Reading a nanobody interface, variant by variant

A glutamate on a loop near the start of the target chain stands out at this site, with aromatic and charged binder side chains gathered around it. The target is an intracellular sulfur oxidation protein of the DsrE/DsrF family from Pseudomonadota, and the binder is a nanobody. All structures and binding effects described here are computed predictions, not laboratory measurements.

Target sequence: MTILRRWFAAILLSLLSCTAAQGAQKEEKVVYHVNDASNATAALRNIRNHLDASPQATIVLVAHGPGIDFLLDGAIDKQGTPYDVVVRELVKRGVSFRVCNNTLQGRNIDRQRVLPEAVIVPSGVAELSRLQAQEGYVYIKP

Starting nanobody: QVQLQESGGGLVQAGGSLRLSCAASGSDYPITRMGWYRQAPGKQREFVAISVAGKTSYAGSVKGRFTISRDNAKNTVYLQMNSLEPEDTAVYYCNVVTPASRYWGQGTQVTVSA

The predicted pose of the binder on its target:
């Protein structure tokens, strides 16, 4: 066996090892953090693109503080487009939208104002922490 | 509280077929996604197939051999596994997603002998 054949075999074996490891699809869990509704359009677009590339991804969006505003009834973006249409689309695709109750209480916002597709959690930051620390979610802030 | 009951695992020879099923009950929320994952000894749990929003997606290693289907009236998901290979040997887990949470079955063993 020539020295050139040994180098091709070693390179090929290394490439096979890398591709085999990269080919295994572990459970993908991602939490998107929105603390300002001005970022809501970008967050929703990012989530749609994420699911288009990785349909198996488990995606949660957690909103708190001013970030909850796009999840309230009647919310529109800067172009006048309602957020509820895209939120409903993404819920059907398995995305969970979570709204901080401490924010609702602190801003005196009635729980009935929250879109019915969203889920109210006791604390947005605690939910972000729990998903990462206890459930292994990868964190993204658009 | 969602309960998942898996069935259909077992021992089969290479080239054979198995059909897994998973029935979900007790959900207070609409079930949005149902799927299958698997875990071989010493490996991480890996994606196999999902059914969500009327669409299906498969891991590359099972595409063309496995078919996911679901009966929404029974809240039941199926995995038809054809042309089984020894590398398909794993514990297969049902996964169910609602707006509020994710739920896992206890797993069913699939063993494919050469």
């Amino acid at each position: 066996m020539t020295i050139l054949r040994r180098w091709f075999a070693a390179i090929l074996l290394s490439l096979l090892s890398c591709t085999a490891a990269q080919g295994a699809q572990k459970e993908e869990k991602v939490v998107y953090h929105v603390n300002d509704a001005s970022n809501a359009t970008a967050a929703l677009r990012n989530i749609r693109n994420h699911l288009d590339a990785s349909p198996q991804a488990t995606i949660v969006l957690v909103a708190h503080g001013p970030g909850i505003d796009f999840l309230l009834d009647g919310a529109i973006d800067k172009q006048g487009t309602p957020y509820d249409v895209v939120v409903r689309e993404l819920v059907k695709r398995g995305v969970s939208f979570r709204v901080c109750n401490n924010t609702l209480q602190g801003r005196n916002i009635d729980r009935q104002r929250v879109l019915p597709e969203a889920v109210i959690v006791p604390s947005g930051v605690a939910e972000l922490s729990r998903l990462q620390a206890q459930e292994g979610y990868v964190y993204i802030k658009p | 509280q969602v309960q998942l009951q898996e069935s259909g695992g077992g021992l089969v020879q290479a080239g054979g077929s198995l059909r897994l099923s998973c029935a979900a009950s007790g959900s207070d929320y609409p079930i949005t996604r149902m799927g299958w994952y698997r875990q071989a000894p010493g490996k991480q749990r890996e994606f196999v197939a999902i059914s969500v929003a009327g669409k299906t997606s498969y891991a590359g290693s099972v595409k063309g051999r496995f078919t996911i289907s679901r009966d929404n009236a029974k809240n039941t998901v199926y995995l038809q596994m054809n042309s089984l290979e020894p590398e398909d040997t794993a514990v297969y887990y049902c996964n169910v997603v609602t707006p509020a949470s994710r739920y896992w079955g206890q797993g069913t063993q699939v063993t494919v002998s050469a």

Residues are numbered sequentially along each chain, without an antibody numbering scheme. The glutamate is target Glu27, met by binder Tyr37, Arg102 and Trp104. Every substitution is in the binder, and each variant is compared with its parent, the best design up to that point.

Binder Ile50, in CDR2, rests against target Pro55 and Gln56. What happens to binding with p.Ile50Leu?

Prediction: It weakens. Leucine only grazes those residues. Binder Arg33 also rearranges, losing its hydrogen bond to target Thr58 while reaching Gly94 and the backbones of Pro55 and Arg93. Isoleucine's branch near the backbone probably fits this loop better.

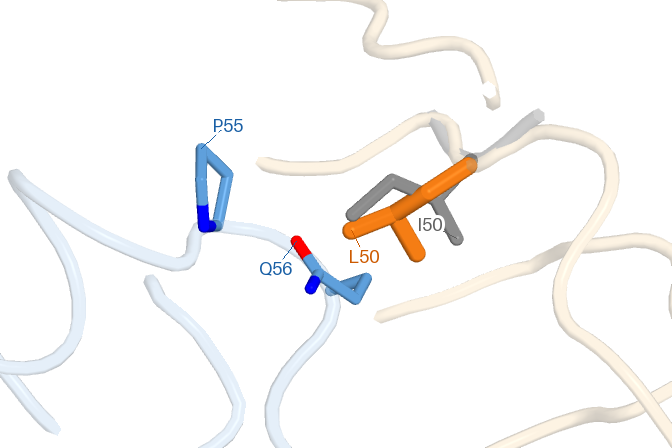
p.Ile50Leu beside target Pro55 and Gln56, with the old side chain gray, the new one orange and target residues blue. Here and below, any dashes link polar atoms that lie close in one sampled model; a bond that most other predictions lack is treated as absent in the text.

Binder Ser101, in CDR3, just brushes target Arg98. What is the effect of p.Ser101Tyr on binding?

Prediction: Strongly negative. Tyrosine finds no lasting target contact, so its large ring may be hard to accommodate here.

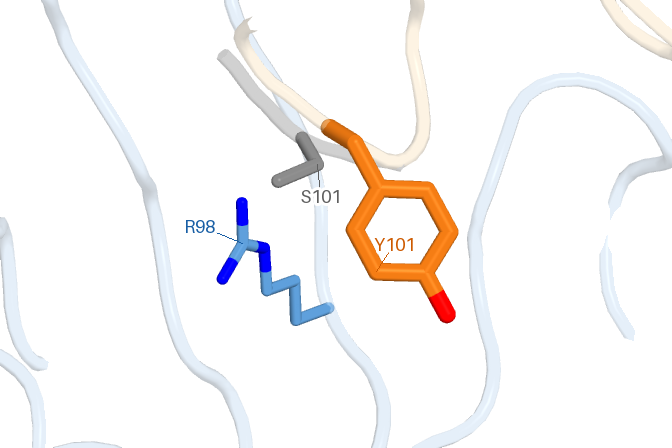
p.Ser101Tyr with target Arg98.

Binder Arg33, in CDR1, hydrogen-bonds to target Thr58 and the backbones of Gln56 and Ala57. Does p.Arg33Phe bind more tightly than the parent?

Prediction: No, far less tightly, and no reliable bound arrangement emerges. A phenyl ring cannot donate the hydrogen bonds that seem to anchor the nanobody.

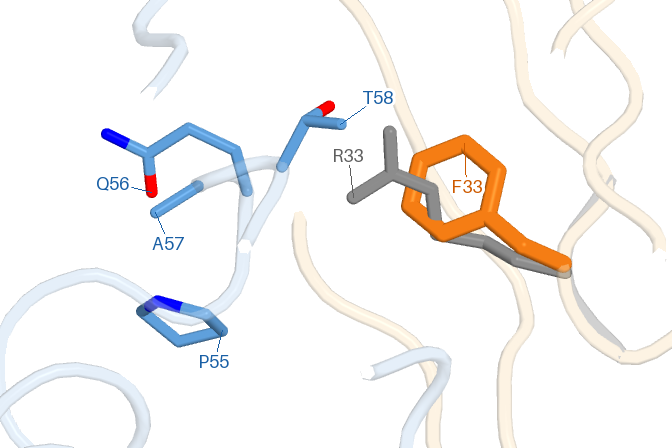
p.Arg33Phe laid onto the parent's pose, with target Pro55 through Thr58.

Does p.Arg33Tyr, replacing the same partner of target Gln56, Ala57 and Thr58, compromise binding?

Prediction: Yes, severely, and the binder's placement is again uncertain. A hydroxyl on a rigid ring apparently cannot replace arginine's flexible reach and multiple donors.

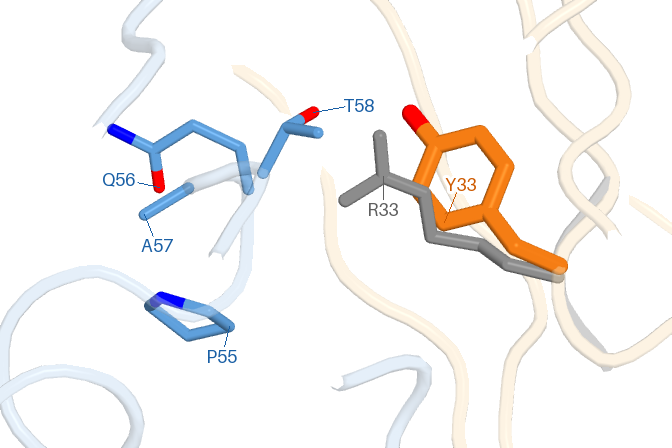
p.Arg33Tyr laid onto the parent's pose, with target Pro55 through Thr58.

Binder Arg102, in CDR3, forms a salt bridge with target Glu27 and lies against Thr58 and the like-charged Lys29. Would you expect p.Arg33Tyr + p.Arg102Gln, which also alters the hydrogen-bonding CDR1 arginine, to help engagement?

Prediction: No, it should hinder it greatly, and no dependable complex appears. Tyr33 does that alone, so the effect of Gln102 cannot be separated.

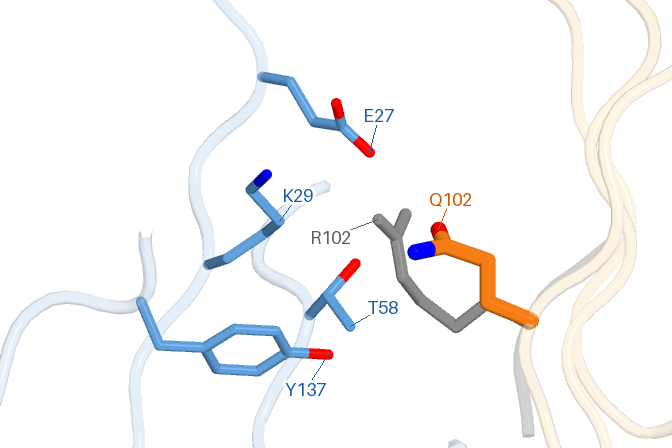
p.Arg102Gln laid onto the parent's pose, with target Glu27, Lys29, Thr58 and Tyr137.

What happens if p.Ile50Pro replaces the binder side chain lying against target Pro55 and Gln56?

Prediction: Binding gets much weaker, with no settled placement. Proline removes a backbone hydrogen-bond donor and may distort the strand leading into the CDR2 loop.

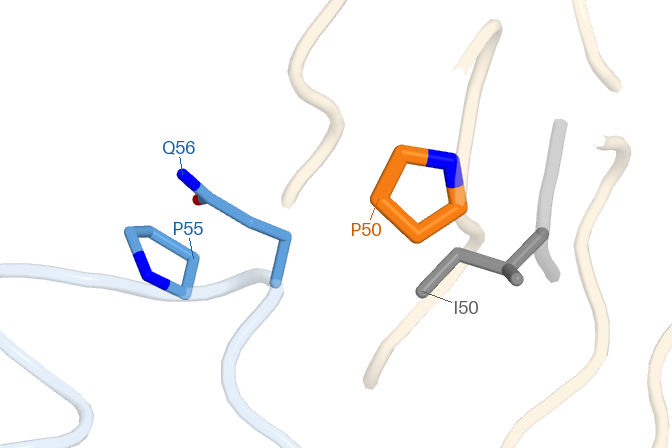
p.Ile50Pro with target Pro55 and Gln56.

Binder Ser57, in CDR2, contacts target Pro55, while Arg33 bonds to target Gln56, Ala57 and Thr58. What is the effect of p.Arg33Val + p.Ser57Gly?

Prediction: Strongly negative, leaving the binding geometry unresolved. Losing the arginine's hydrogen bonds could suffice, although glycine's share is unknown.

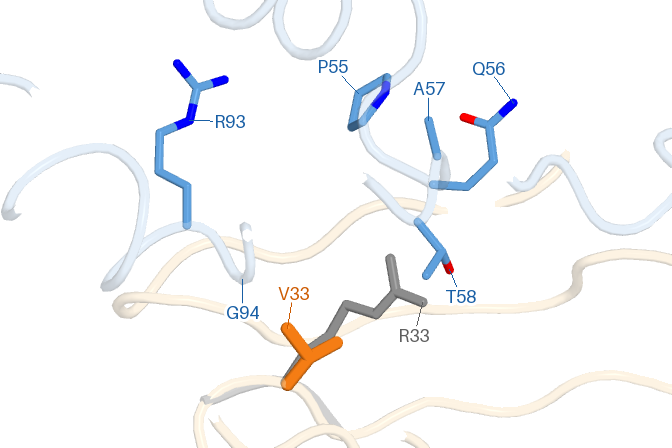
p.Arg33Val laid onto the parent's pose, with target Pro55 through Thr58, Arg93 and Gly94.

In CDR3, binder Val97 grazes target Gly94, and Ser101 grazes target Arg98. Does p.Val97Ala + p.Ser101Asn bind more tightly?

Prediction: No, much less tightly, and no trustworthy complex forms. Such faint contacts do not explain the loss, and neither substitution can be singled out.

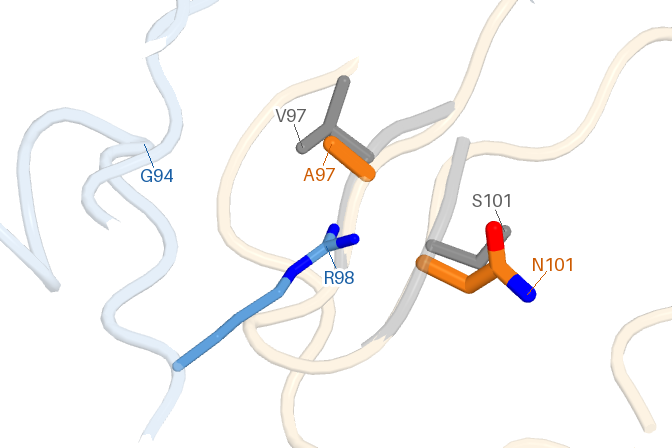
p.Val97Ala + p.Ser101Asn with target Gly94 and Arg98.

Binder Ala53, in CDR2, sits against Arg93 on a target helix. Does p.Ala53Glu compromise binding?

Prediction: Yes, heavily, with no convincing placement. Although an acid beside arginine looks attractive, this spot may lack room for a longer, charged side chain.

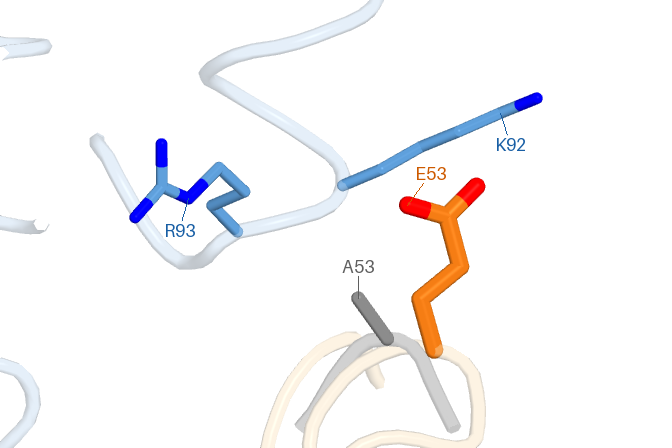
p.Ala53Glu with target Lys92 and Arg93.

Would you expect p.Ser101Asp, at the binder serine that skims target Arg98, to help engagement?

Prediction: Yes, it should help. Aspartate still only skims Arg98, but neighboring binder Arg102 gains a salt bridge with target Glu135 and stops pressing on target Lys29. The benefit may be indirect, through positioning that arginine. This variant becomes the parent.

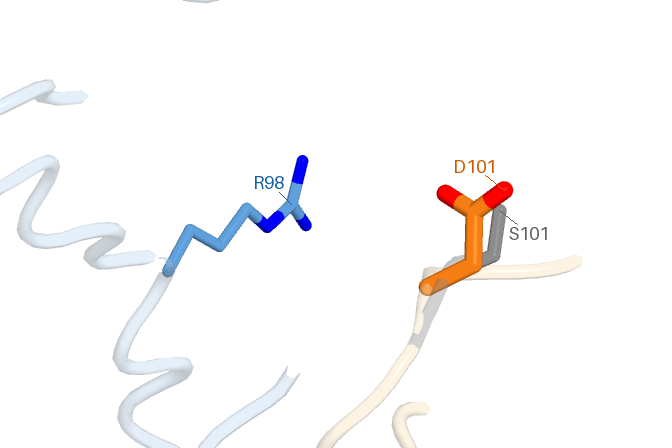
p.Ser101Asp with target Arg98.

On this new parent, what happens with p.Arg33Met, at the binder's link to target Gln56, Ala57 and Thr58?

Prediction: Binding weakens sharply, and the binder finds no clear position. Methionine is long and flexible but lacks charge and donors, suggesting that arginine's polar tip is what matters.

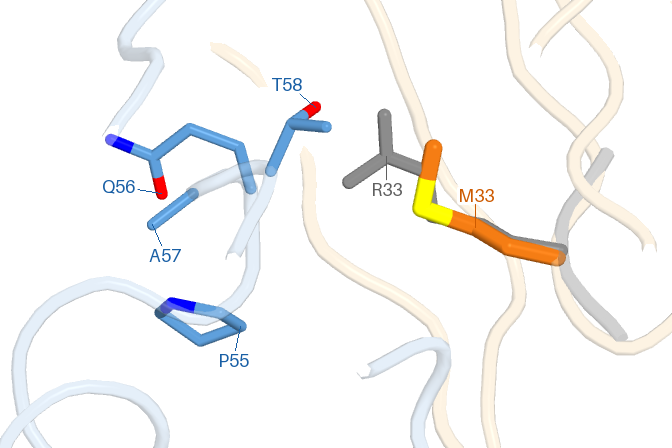
p.Arg33Met laid onto the parent's pose, with target Pro55 through Thr58.

Binder Ala100, in CDR3, lightly touches target Arg98 and Val119. What is the effect of p.Ala100Phe?

Prediction: Strongly negative. The ring settles on Val119, but binder Tyr29 loses its own contact there. The two may compete for one surface, though that exchange hardly explains so large a drop.

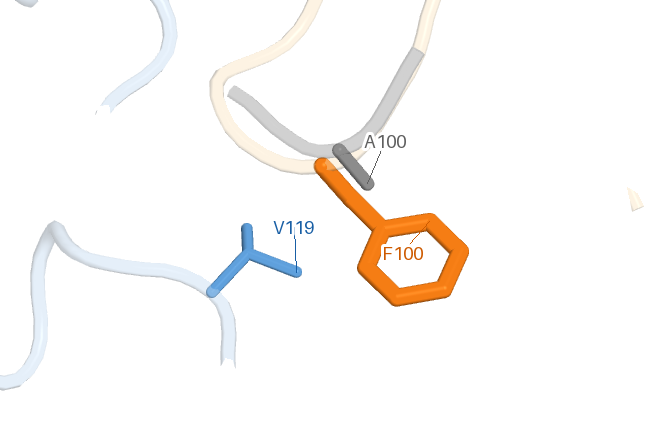
p.Ala100Phe with target Val119.

Does p.Ile50Gln, changing the binder's contact with target Pro55 and Gln56, bind more tightly?

Prediction: No, less tightly. Glutamine hydrogen-bonds to the Pro55 backbone and lies against Gln56, while binder Asp101 ends up near the like-charged target Glu135. The new bond apparently cannot make up for isoleucine's fit and that possible repulsion.

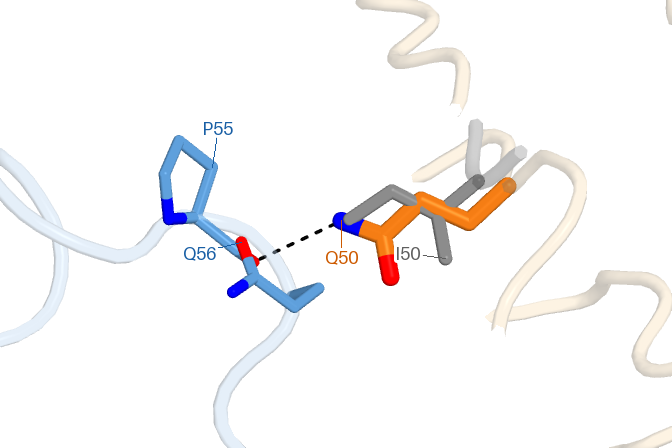
p.Ile50Gln with target Pro55 and Gln56.

In the current parent, binder Ser57 makes only glancing contact with target Pro55. Does p.Ser57Thr compromise binding?

Prediction: No, it improves it. Threonine sits more fully against the proline ring, probably because it offers more surface. It is carried forward alongside Asp101.

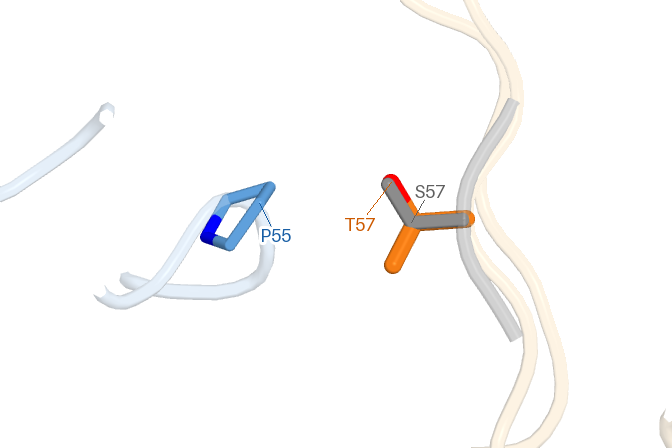
p.Ser57Thr with target Pro55.

Binder Thr57 now rests on target Pro55. Would you expect p.Thr57His to help engagement?

Prediction: No, engagement seems about unchanged. Histidine also rests on Pro55, suggesting that either shape covers it adequately. The parent keeps threonine.

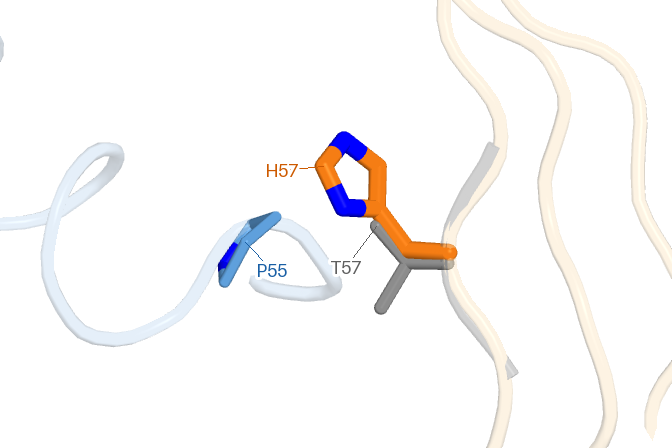
p.Thr57His with target Pro55.

In CDR1, binder Tyr29 lies against target Val119, and Thr32 brushes target Val91, Lys92 and Gly94. What happens with p.Tyr29Arg + p.Thr32Ile?

Prediction: Binding gets weaker. Arg29 only grazes target Pro116 through Val119, while Ile32 meets Lys92. Binder Gln44 and Pro99 gain contact with target Lys26 and Val91, respectively, but binder Ala53 leaves target Arg93. The binder may have shifted, and this pair alone cannot show which substitution is responsible.

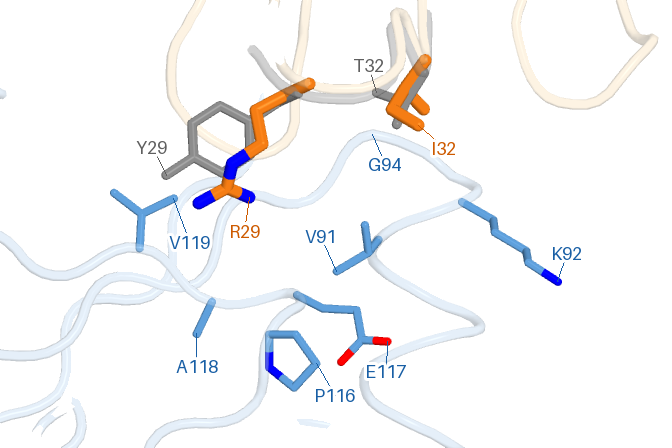
p.Tyr29Arg + p.Thr32Ile with target Val91, Lys92, Gly94 and Pro116 through Val119.

Binder Asp101 is in marginal contact with target Arg98. What is the effect of p.Asp101Gly?

Prediction: Negative. The marginal contact remains, but binder Arg102 loses its salt bridge to target Glu135 and its hydrogen bond to Tyr137, settling against Thr58. This supports the inference that aspartate helps orient its neighbor.

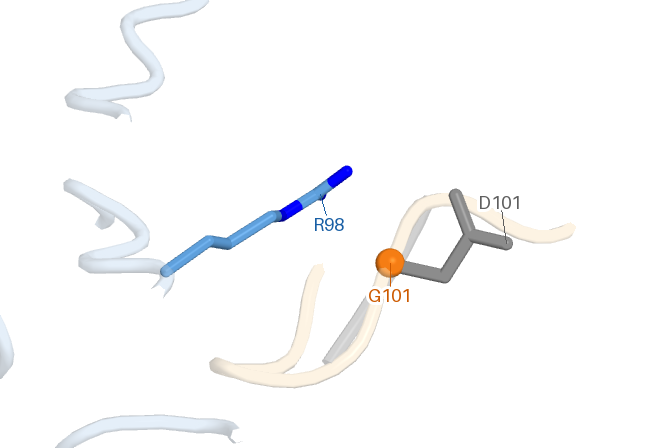
p.Asp101Gly with target Arg98.

Binder Tyr29 rests on target Val119, and binder Val97 just reaches target Gly94. Does p.Tyr29Arg + p.Val97Leu bind more tightly?

Prediction: Yes, more tightly. Arg29 hydrogen-bonds to the backbone of target Ala118, and the longer Leu97 fits against target Thr58 and Gly94. Both are kept, but neither earns the credit alone, particularly since Arg29 also appears in the weaker pairing with Ile32.

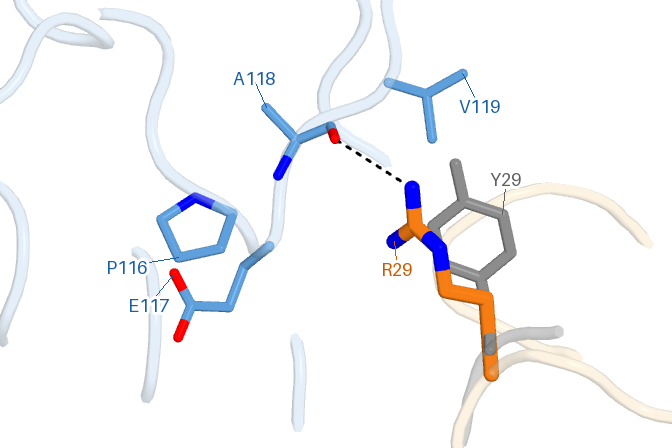
p.Tyr29Arg with target Pro116 through Val119.

The best design overall carries p.Tyr29Arg + p.Ser57Thr + p.Val97Leu + p.Ser101Asp. It is predicted to bind far better than the starting nanobody, with a confidently modelled interface.

Final nanobody: QVQLQESGGGLVQAGGSLRLSCAASGSDRPITRMGWYRQAPGKQREFVAISVAGKTTYAGSVKGRFTISRDNAKNTVYLQMNSLEPEDTAVYYCNVLTPADRYWGQGTQVTVSA

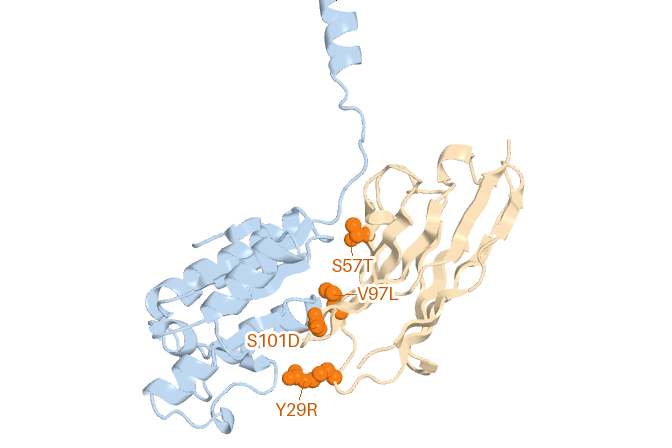
The final complex, with the target pale blue, the binder pale orange and side chains that differ from the start as orange spheres.

What does this target want from a binder? Above all, the predictions favor arginine at binder position 33, donating hydrogen bonds to target Thr58 and the Gln56 and Ala57 backbones. Around the target's Pro55 loop, they favor isoleucine at binder position 50 and threonine or histidine at 57. Binder Ala53 seems best left small beside target Arg93.

In CDR3, the predictions favor Asp101 beside Arg102, which bridges target Glu27 and Glu135 and bonds to Tyr137. Binder Arg29 and Leu97 are favored as a pair, supplying a backbone hydrogen bond and nonpolar contact. Binder Tyr37 and Trp104 against target Glu27, and the backbone bonds from binder Phe47 to target Gln25 and binder Pro99 to target Ser96, also carry the modelled interface, though these positions go untested.

The predictions argue against aromatic or nonpolar replacements at binder position 33, leucine, glutamine or proline at 50, glutamate at 53, large rings at 100 or 101, and trading Asp101 for glycine. A new contact is worth judging by what it does to the contacts around it.